Designing a minibinder against a Rap1a immunity protein

The target is a Rap1a immunity protein domain-containing protein from Burkholderiales.

Target sequence: MKALALSLALLLCPLHAPAQESAAQVTDAQLADYQLGLEAGCRSSGLRRGDSPAKIEAYCGCVMKTLRDNVTRGEWQQAFYFFSKDMPREEMQVLSAVTPKFQACR

Starting binder sequence: EKLSEEEKEKMKEIYRKLDALKKYYKNNEEKFADMAITYLLLEGYSKEEILSIVEEFVEEFFSSEEEREKMMKVFEKILEEFLKN

Backbone model:
Amino acid sequence: MKALALSLALLLCPLHAPAQESAAQVTDAQLADYQLGLEAGCRSSGLRRGDSPAKIEAYCGCVMKTLRDNVTRGEWQQAFYFFSKDMPREEMQVLSAVTPKFQACR
Amino acid sequence: EKLSEEEKEKMKEIYRKLDALKKYYKNNEEKFADMAITYLLLEGYSKEEILSIVEEFVEEFFSSEEEREKMMKVFEKILEEFLKN
């Protein structure tokens, strides 16, 4: 009876919708999770080095602040996109201008 | 016994962070466990407290008994790795 019914059926197939197809589709919630993961990795490395909890918190806090101060939202989205696609070389390239600045956190 | 309101809020925040790490590392259980155990150790929890926390988390956030049992073995392995000298 109606073309509207066919359009509604297409709208009701979001479970078949594609996953993240571009960096622009990365949400603020995904970026928050990504940053949590980066901080967790920093803290794990500090524990494995034998650093004190206070030293770990100071260093990793500084690292995360440096990232937040120097990485644009678009760059955050691009880095997470490459991470989600298991492309670590491309992910690291996005953040490469900032990682040398972590030396100042030591 | 009885958790204070501050302790209840802290546990909710812990579970939110563990759930975020779980989603982020869903295809790498050992890395997820490494990050989760690190977080709990730095919060000052004992071995026994950590095991209790992750056991409760696994019960709530994993769907099958097989997945829960597997994940608990990974947590135990990673925790022991951190605790050896």
């Amino acid at each position: 009876m109606k073309a509207l019914a066919l359009s509604l059926a297409l709208l009701l197939c979001p479970l078949h919708a594609p996953a993240q197809e571009s960096a622009a589709q990365v949400t603020d919630a995904q970026l928050a999770d990504y940053q949590l993961g980066l901080e967790a990795g920093c803290r794990s490395s500090g524990l494995r080095r034998g650093d004190s909890p206070a030293k770990i918190e100071a260093y990793c806090g500084c690292v995360m602040k440096t990232l937040r101060d120097n990485v644009t939202r678009g760059e955050w989205q691009q880095a997470f996109y490459f991470f989600s696609k298991d492309m670590p070389r491309e992910e690291m390239q996005v953040l490469s201008a900032v990682t040398p600045k972590f030396q100042a956190c030591r | 016994e009885k958790l204070s309101e501050e302790e209840k809020e802290k546990m909710k925040e812990i579970y939110r962070k563990l759930d975020a790490l779980k989603k982020y590392y869903k295809n790498n259980e050992e890395k997820f466990a490494d990050m989760a155990i690190t977080y709990l150790l730095l919060e000052g929890y004992s071995k026994e407290e950590i095991l209790s926390i992750v056991e409760e988390f696994v019960e709530e956030f994993f769907s099958s008994e097989e997945e829960r049992e597997k994940m608990m073995k990974v947590f135990e392995k990673i925790l022991e790795e951190f605790l050896k000298n």

All structures and binding effects here are computed predictions, and none has been measured.

Problem 1. The binder's Tyr39 (helix 2) and Glu81 (helix 4) only graze the target's Arg43 and Arg48, respectively. What does Y39F+E81S do?

Solution. Predicted affinity increases, and this mutant becomes the current lead. Phe39 still just brushes Arg43, while Ser81 hydrogen-bonds to Arg48. The short hydroxyl side chain may meet that arginine better than glutamate does, but neither substitution can be credited alone.

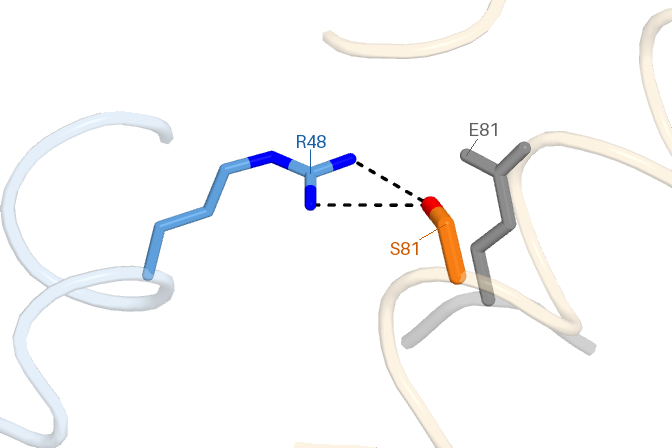
E81S beside the target's Arg48, with the old side chain gray, the new one orange and target residues blue. These views use one predicted model apiece and draw its polar contacts as dashes; the text follows the consensus of the predictions, so the two can differ.

Problem 2. Phe82, on binder helix 4, rests against the target's Leu47 and Arg48. How does F82L fare?

Solution. It comes out behind in the prediction and is set aside. Leu82 reaches Arg48 but not Leu47, and the binder's Ser81 loses its hydrogen bond. The broad ring is probably needed to cover both target residues.

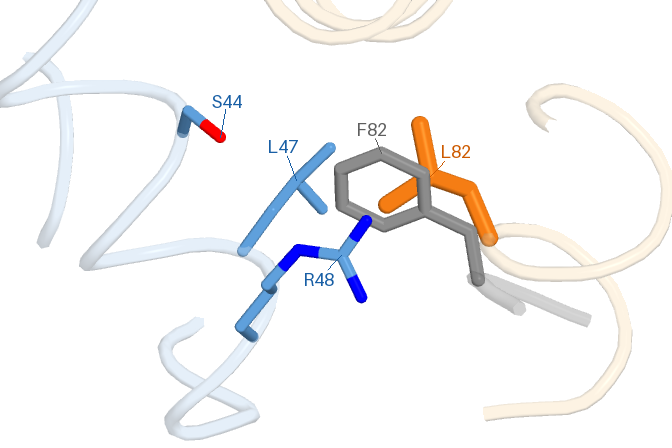
F82L with the target's Ser44, Leu47 and Arg48.

Problem 3. The binder's Lys17 (helix 1) lies against the target's Leu36, and its Phe39 skims the target's Arg43. What follows from K17H+F39Y?

Solution. The pair is predicted to destabilize the complex, so the current lead stands. His17 keeps the Leu36 contact, Tyr39 has no steady partner, and the binder's Met35 gains contact with the target's Gly41 and Ser44. These changes do not explain the decline or show which substitution causes it.

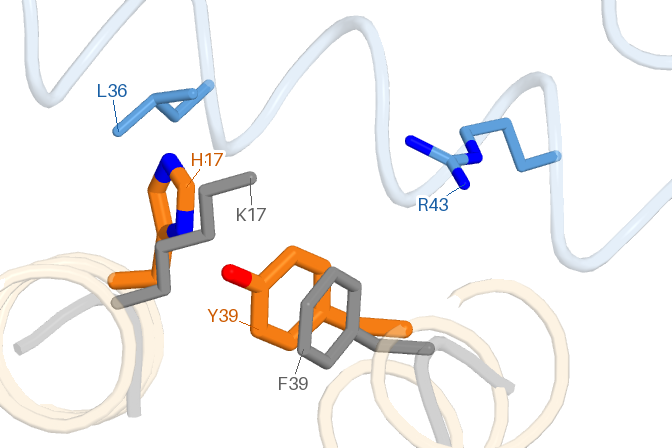
K17H+F39Y with the target's Leu36 and Arg43.

Problem 4. Asn85, the binder's last residue, makes no lasting contact with the target. What is the effect of N85Q?

Solution. The substitution is predicted to be advantageous and is kept. Gln85 just reaches the target's Arg48. An extra methylene may bring the amide within range, though so faint a contact is a thin explanation.

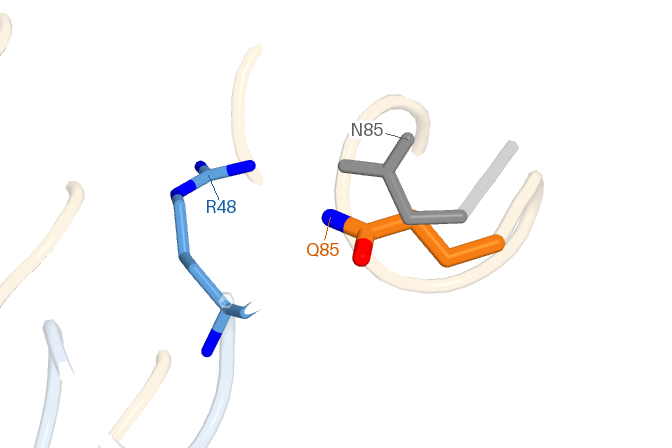
N85Q near the target's Arg48.

Problem 5. Ala20, on binder helix 1, makes only glancing contact with the target's Asp33 and Leu36. What happens with A20I?

Solution. Predicted affinity increases sharply, making this mutant the current lead. Ile20 packs against both residues. Hydrogen bonds also appear from the binder's Tyr24 to the target's Asp33, and from the binder's Gln85 to the backbone of the target's Leu47. The branched hydrocarbon likely fills space that alanine leaves empty.

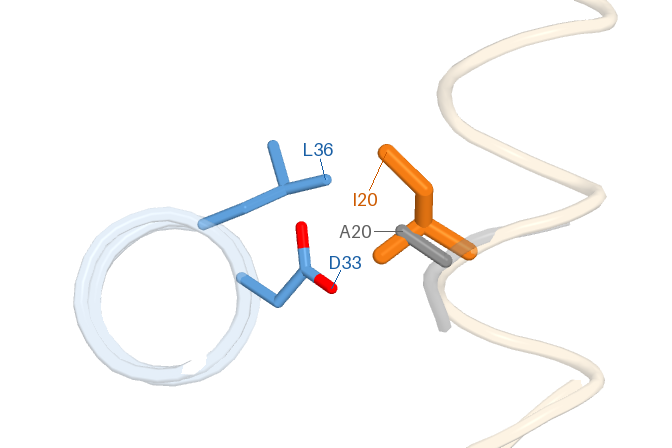
A20I with the target's Asp33 and Leu36.

Problem 6. Asp34, on binder helix 2, hydrogen-bonds to the target's Ser44 and forms a salt bridge with its Arg48. How does D34N compare?

Solution. It is predicted to be very damaging and is dropped. The mutant cannot be placed reliably on the target, so its contacts are unknown. Asparagine matches aspartate in size but is neutral, which suggests that the charge facing Arg48 matters.

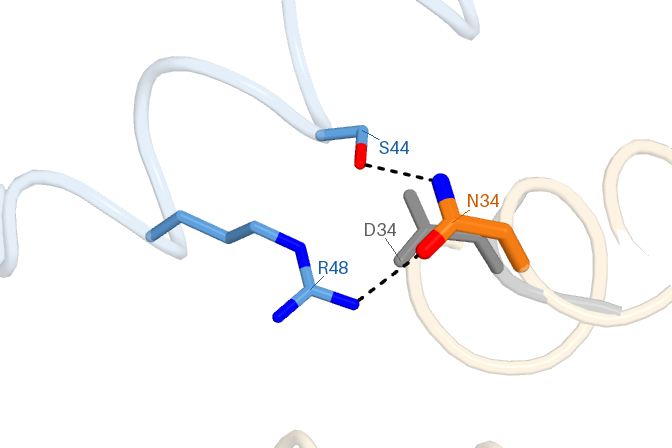
D34N with the target's Ser44 and Arg48.

Problem 7. The binder's Asp34 remains paired with the target's Ser44 and Arg48. What about D34E?

Solution. This mutant falls far behind in the prediction, leaving Asp34 in place. Glu34 makes the same hydrogen bond and salt bridge, but the binder's Leu21 loses its packing against the target's Ala40. Charge alone is apparently not enough: the longer side chain may keep its partners at the expense of the fit elsewhere.

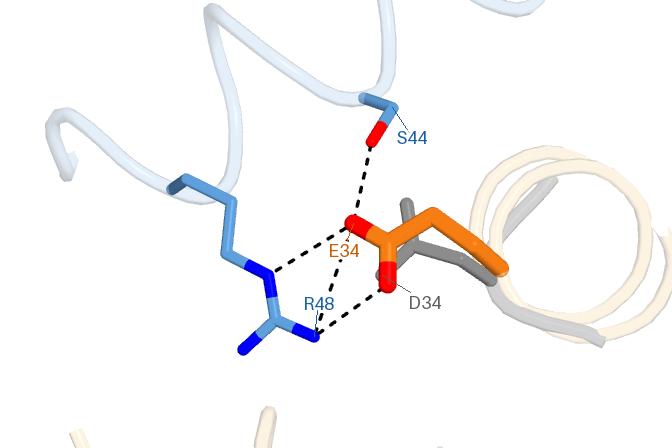
D34E with the target's Ser44 and Arg48.

Problem 8. The binder's Ile20 sits against the target's Asp33 and Leu36, while its Asp34 engages the target's Ser44 and Arg48. What does I20Y+D34E give?

Solution. Predicted affinity decreases steeply, and neither substitution is kept. No dependable binding arrangement emerges. Tyrosine might crowd position 20, but D34E alone already carries a heavy predicted cost, so the ring's own effect is unknown.

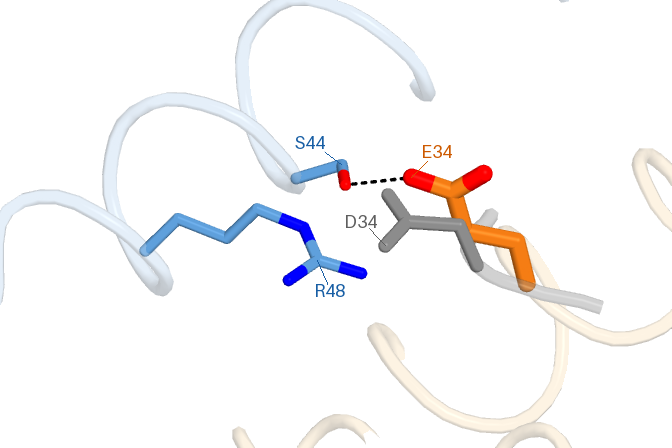
The D34E substitution of this mutant, with the target's Ser44 and Arg48.

Problem 9. The ring of the binder's Phe82 covers the target's Leu47 and Arg48. Where does F82Y stand?

Solution. It is predicted to destabilize the complex greatly, and Phe82 stays. Tyr82 retains both contacts and adds a hydrogen bond to the target's Ser44. However, the binder's Ser81 and Gln85 lose their hydrogen bonds, and its Thr38 leaves the target's Arg43. Making room for the hydroxyl seems to disturb more than the new bond repays.

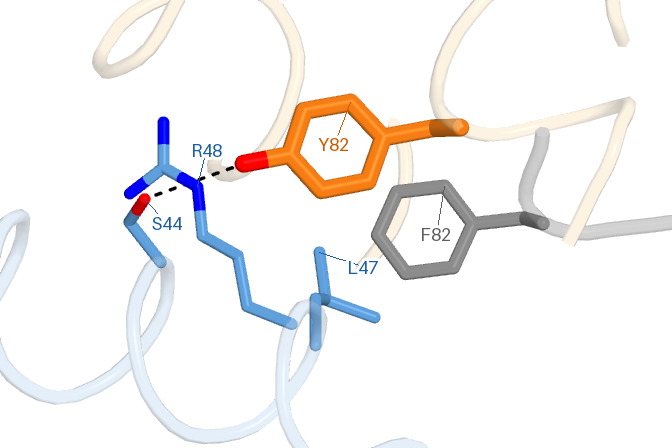
F82Y with the target's Ser44, Leu47 and Arg48.

Problem 10. Phe61, on binder helix 3, has no persistent contact with the target. What does F61L do?

Solution. It is predicted to be tolerated, with about the same affinity, and the current lead is unchanged. Leu61 also stays clear of the target. The binder's Leu42 gains contact with the target's Leu47, while its Leu21 loses the target's Ala40 and its Gln85 loses the backbone hydrogen bond. Away from the interface, one hydrophobic residue can plausibly stand in for another.

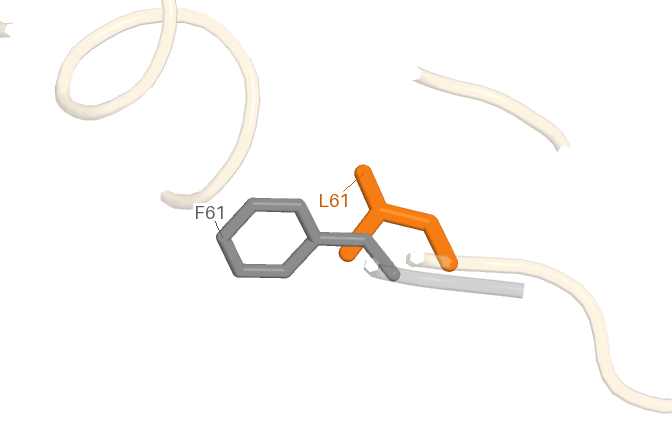
F61L, with no target residue close enough to be drawn.

Problem 11. Ser81, on binder helix 4, hydrogen-bonds to the target's Arg48. What is the result of S81P?

Solution. Predicted affinity decreases drastically, and the mutant is discarded. Its position on the target is uncertain. Proline lacks both the hydroxyl and a backbone amide hydrogen, so it probably forfeits the bond and distorts the helix next to the binder's Phe82.

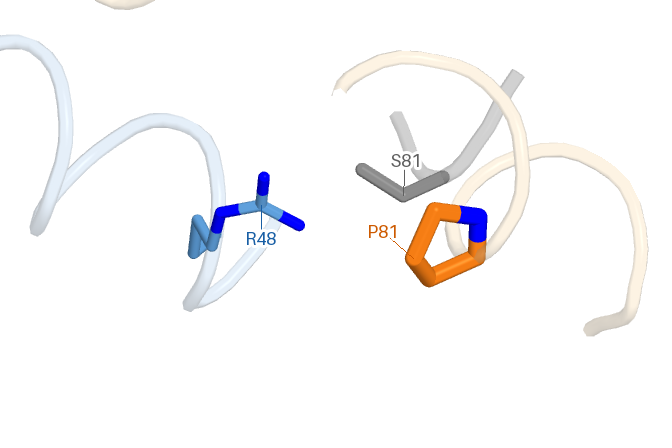
S81P laid onto the earlier design's pose, with the target's Arg48.

Problem 12. Phe39, on binder helix 2, lightly touches the target's Arg43. How does F39D fare?

Solution. It is predicted to stabilize the complex and joins the current lead. Asp39 forms a salt bridge with Arg43, likely a better use of this position than a mostly idle ring. The binder's Met35 also gains the target's Gly41. Against that, the binder's Lys17 now lies near the similarly charged Arg43, and its Gln85 loses the backbone hydrogen bond.

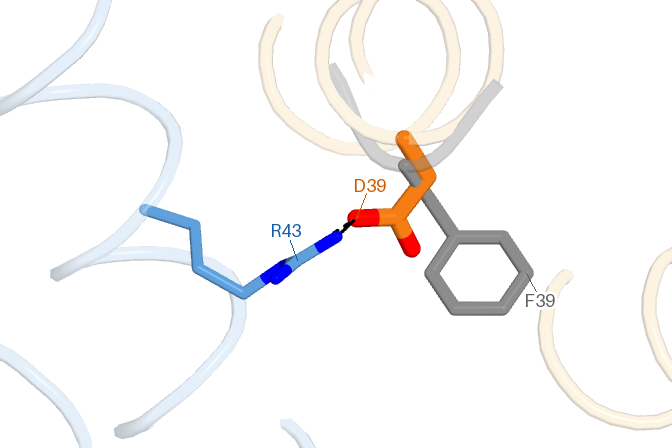
F39D with the target's Arg43.

Problem 13. The binder's Ile20 now packs against the target's Asp33, and its Gln85 grazes the target's Arg48. What comes of I20K+Q85E?

Solution. The pair comes out far behind in the prediction and is not adopted. Lys20 forms a salt bridge with Asp33, but Glu85 finds no steady partner, and the binder's Met35 loses the target's Gly41. An exposed ion pair may be a poor trade for isoleucine's packing, although the two substitutions' effects cannot be separated.

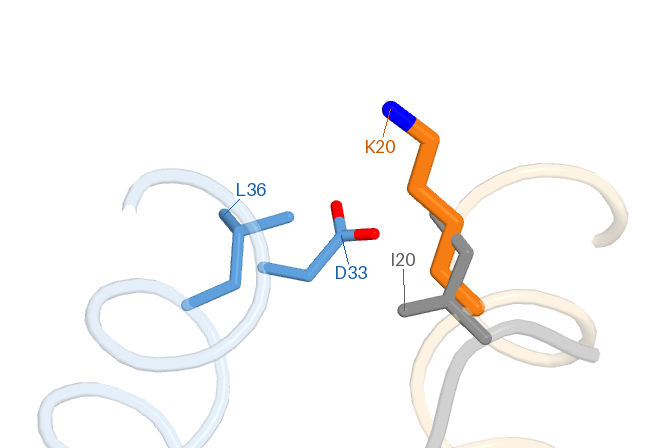
The I20K substitution of this mutant, with the target's Asp33 and Leu36.

Problem 14. Leu21, on binder helix 1, packs against the target's Ala40. What happens with L21D?

Solution. It is predicted to be severely damaging, so Leu21 remains. The mutant has no reliable placement on the target. Aspartate would probably bury a charge against a nonpolar patch, losing water with no partner to compensate.

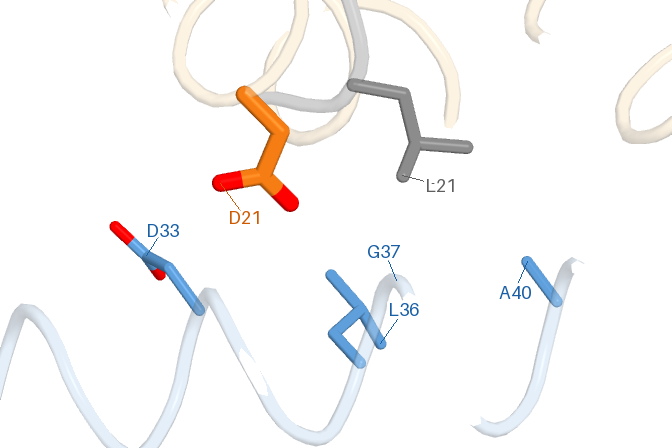
L21D laid onto the earlier design's pose, with the target's Asp33, Leu36, Gly37 and Ala40.

Problem 15. Leu42, on binder helix 2, nestles among the target's Arg43, Pro53 and Ile56. How does L42F compare?

Solution. Predicted affinity decreases by a wide margin, and Leu42 is retained. Phe42 keeps those neighbors and also reaches the target's Leu47 and Glu57, while the binder's Gln85 regains its backbone hydrogen bond. The contacts do not account for the loss, though the ring may be too bulky to sit comfortably.

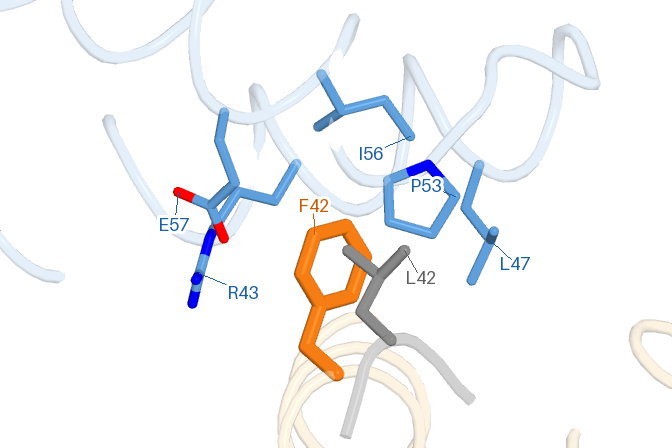
L42F with the target's Arg43, Leu47, Pro53, Ile56 and Glu57.

Problem 16. The binder's terminal Gln85 brushes the target's Arg48. What does Q85W do?

Solution. It is predicted to destabilize the complex strongly and is set aside. Trp85 makes no stable target contact, and the binder shifts: its Lys17 leaves the target's Leu36 and Arg43, and its Ile20 leaves the target's Asp33. The lost helix 1 packing may explain the decline, but how the ring causes the shift is unclear.

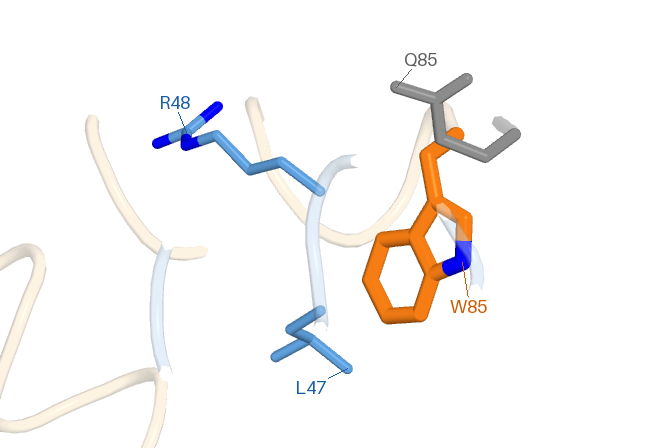
Q85W with the target's Leu47 and Arg48.

The best design overall is mutant 12, which carries A20I+Y39D+E81S+N85Q relative to the start. It comes out far ahead of the starting binder in the prediction, with a confidently modelled interface.

Final binder sequence: EKLSEEEKEKMKEIYRKLDILKKYYKNNEEKFADMAITDLLLEGYSKEEILSIVEEFVEEFFSSEEEREKMMKVFEKILESFLKQ

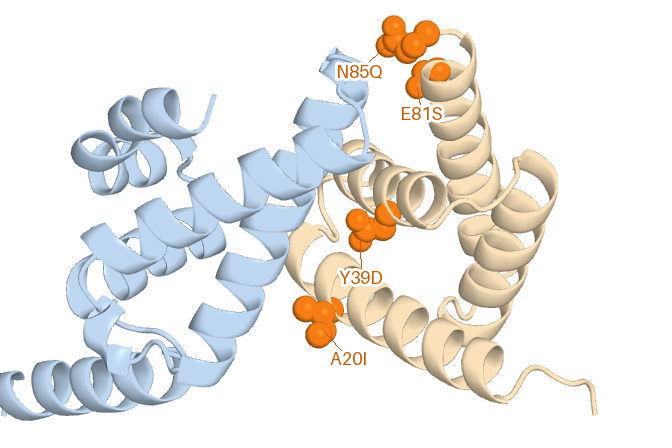
The whole final complex, with the target pale blue, the binder pale orange and side chains that differ from the start as orange spheres.

What, then, does this target want? The predictions favor closely fitted hydrophobic side chains on the binder: Ile20 against the target's Asp33, Leu21 against its Ala40, Leu42 beside its Pro53 and Ile56, and Phe82 across its Leu47 and Arg48. They also favor short polar partners for the target's arginines: Asp34 for Arg48 and nearby Ser44, Asp39 for Arg43, and possibly Ser81 for Arg48. Glutamine is preferred at the binder's terminus. The binder's Tyr24, Tyr25, Met35, Thr38 and Leu41 also line the modelled interface, but are never varied.

The predictions argue against neutralizing or lengthening the binder's Asp34, putting an acid at position 21 or proline at 81, enlarging positions 42 or 85 to an aromatic ring, and exchanging Phe82 for leucine or tyrosine. An added contact is no guarantee of higher predicted affinity, and it seems to help most when the side chain fits without displacing its neighbors.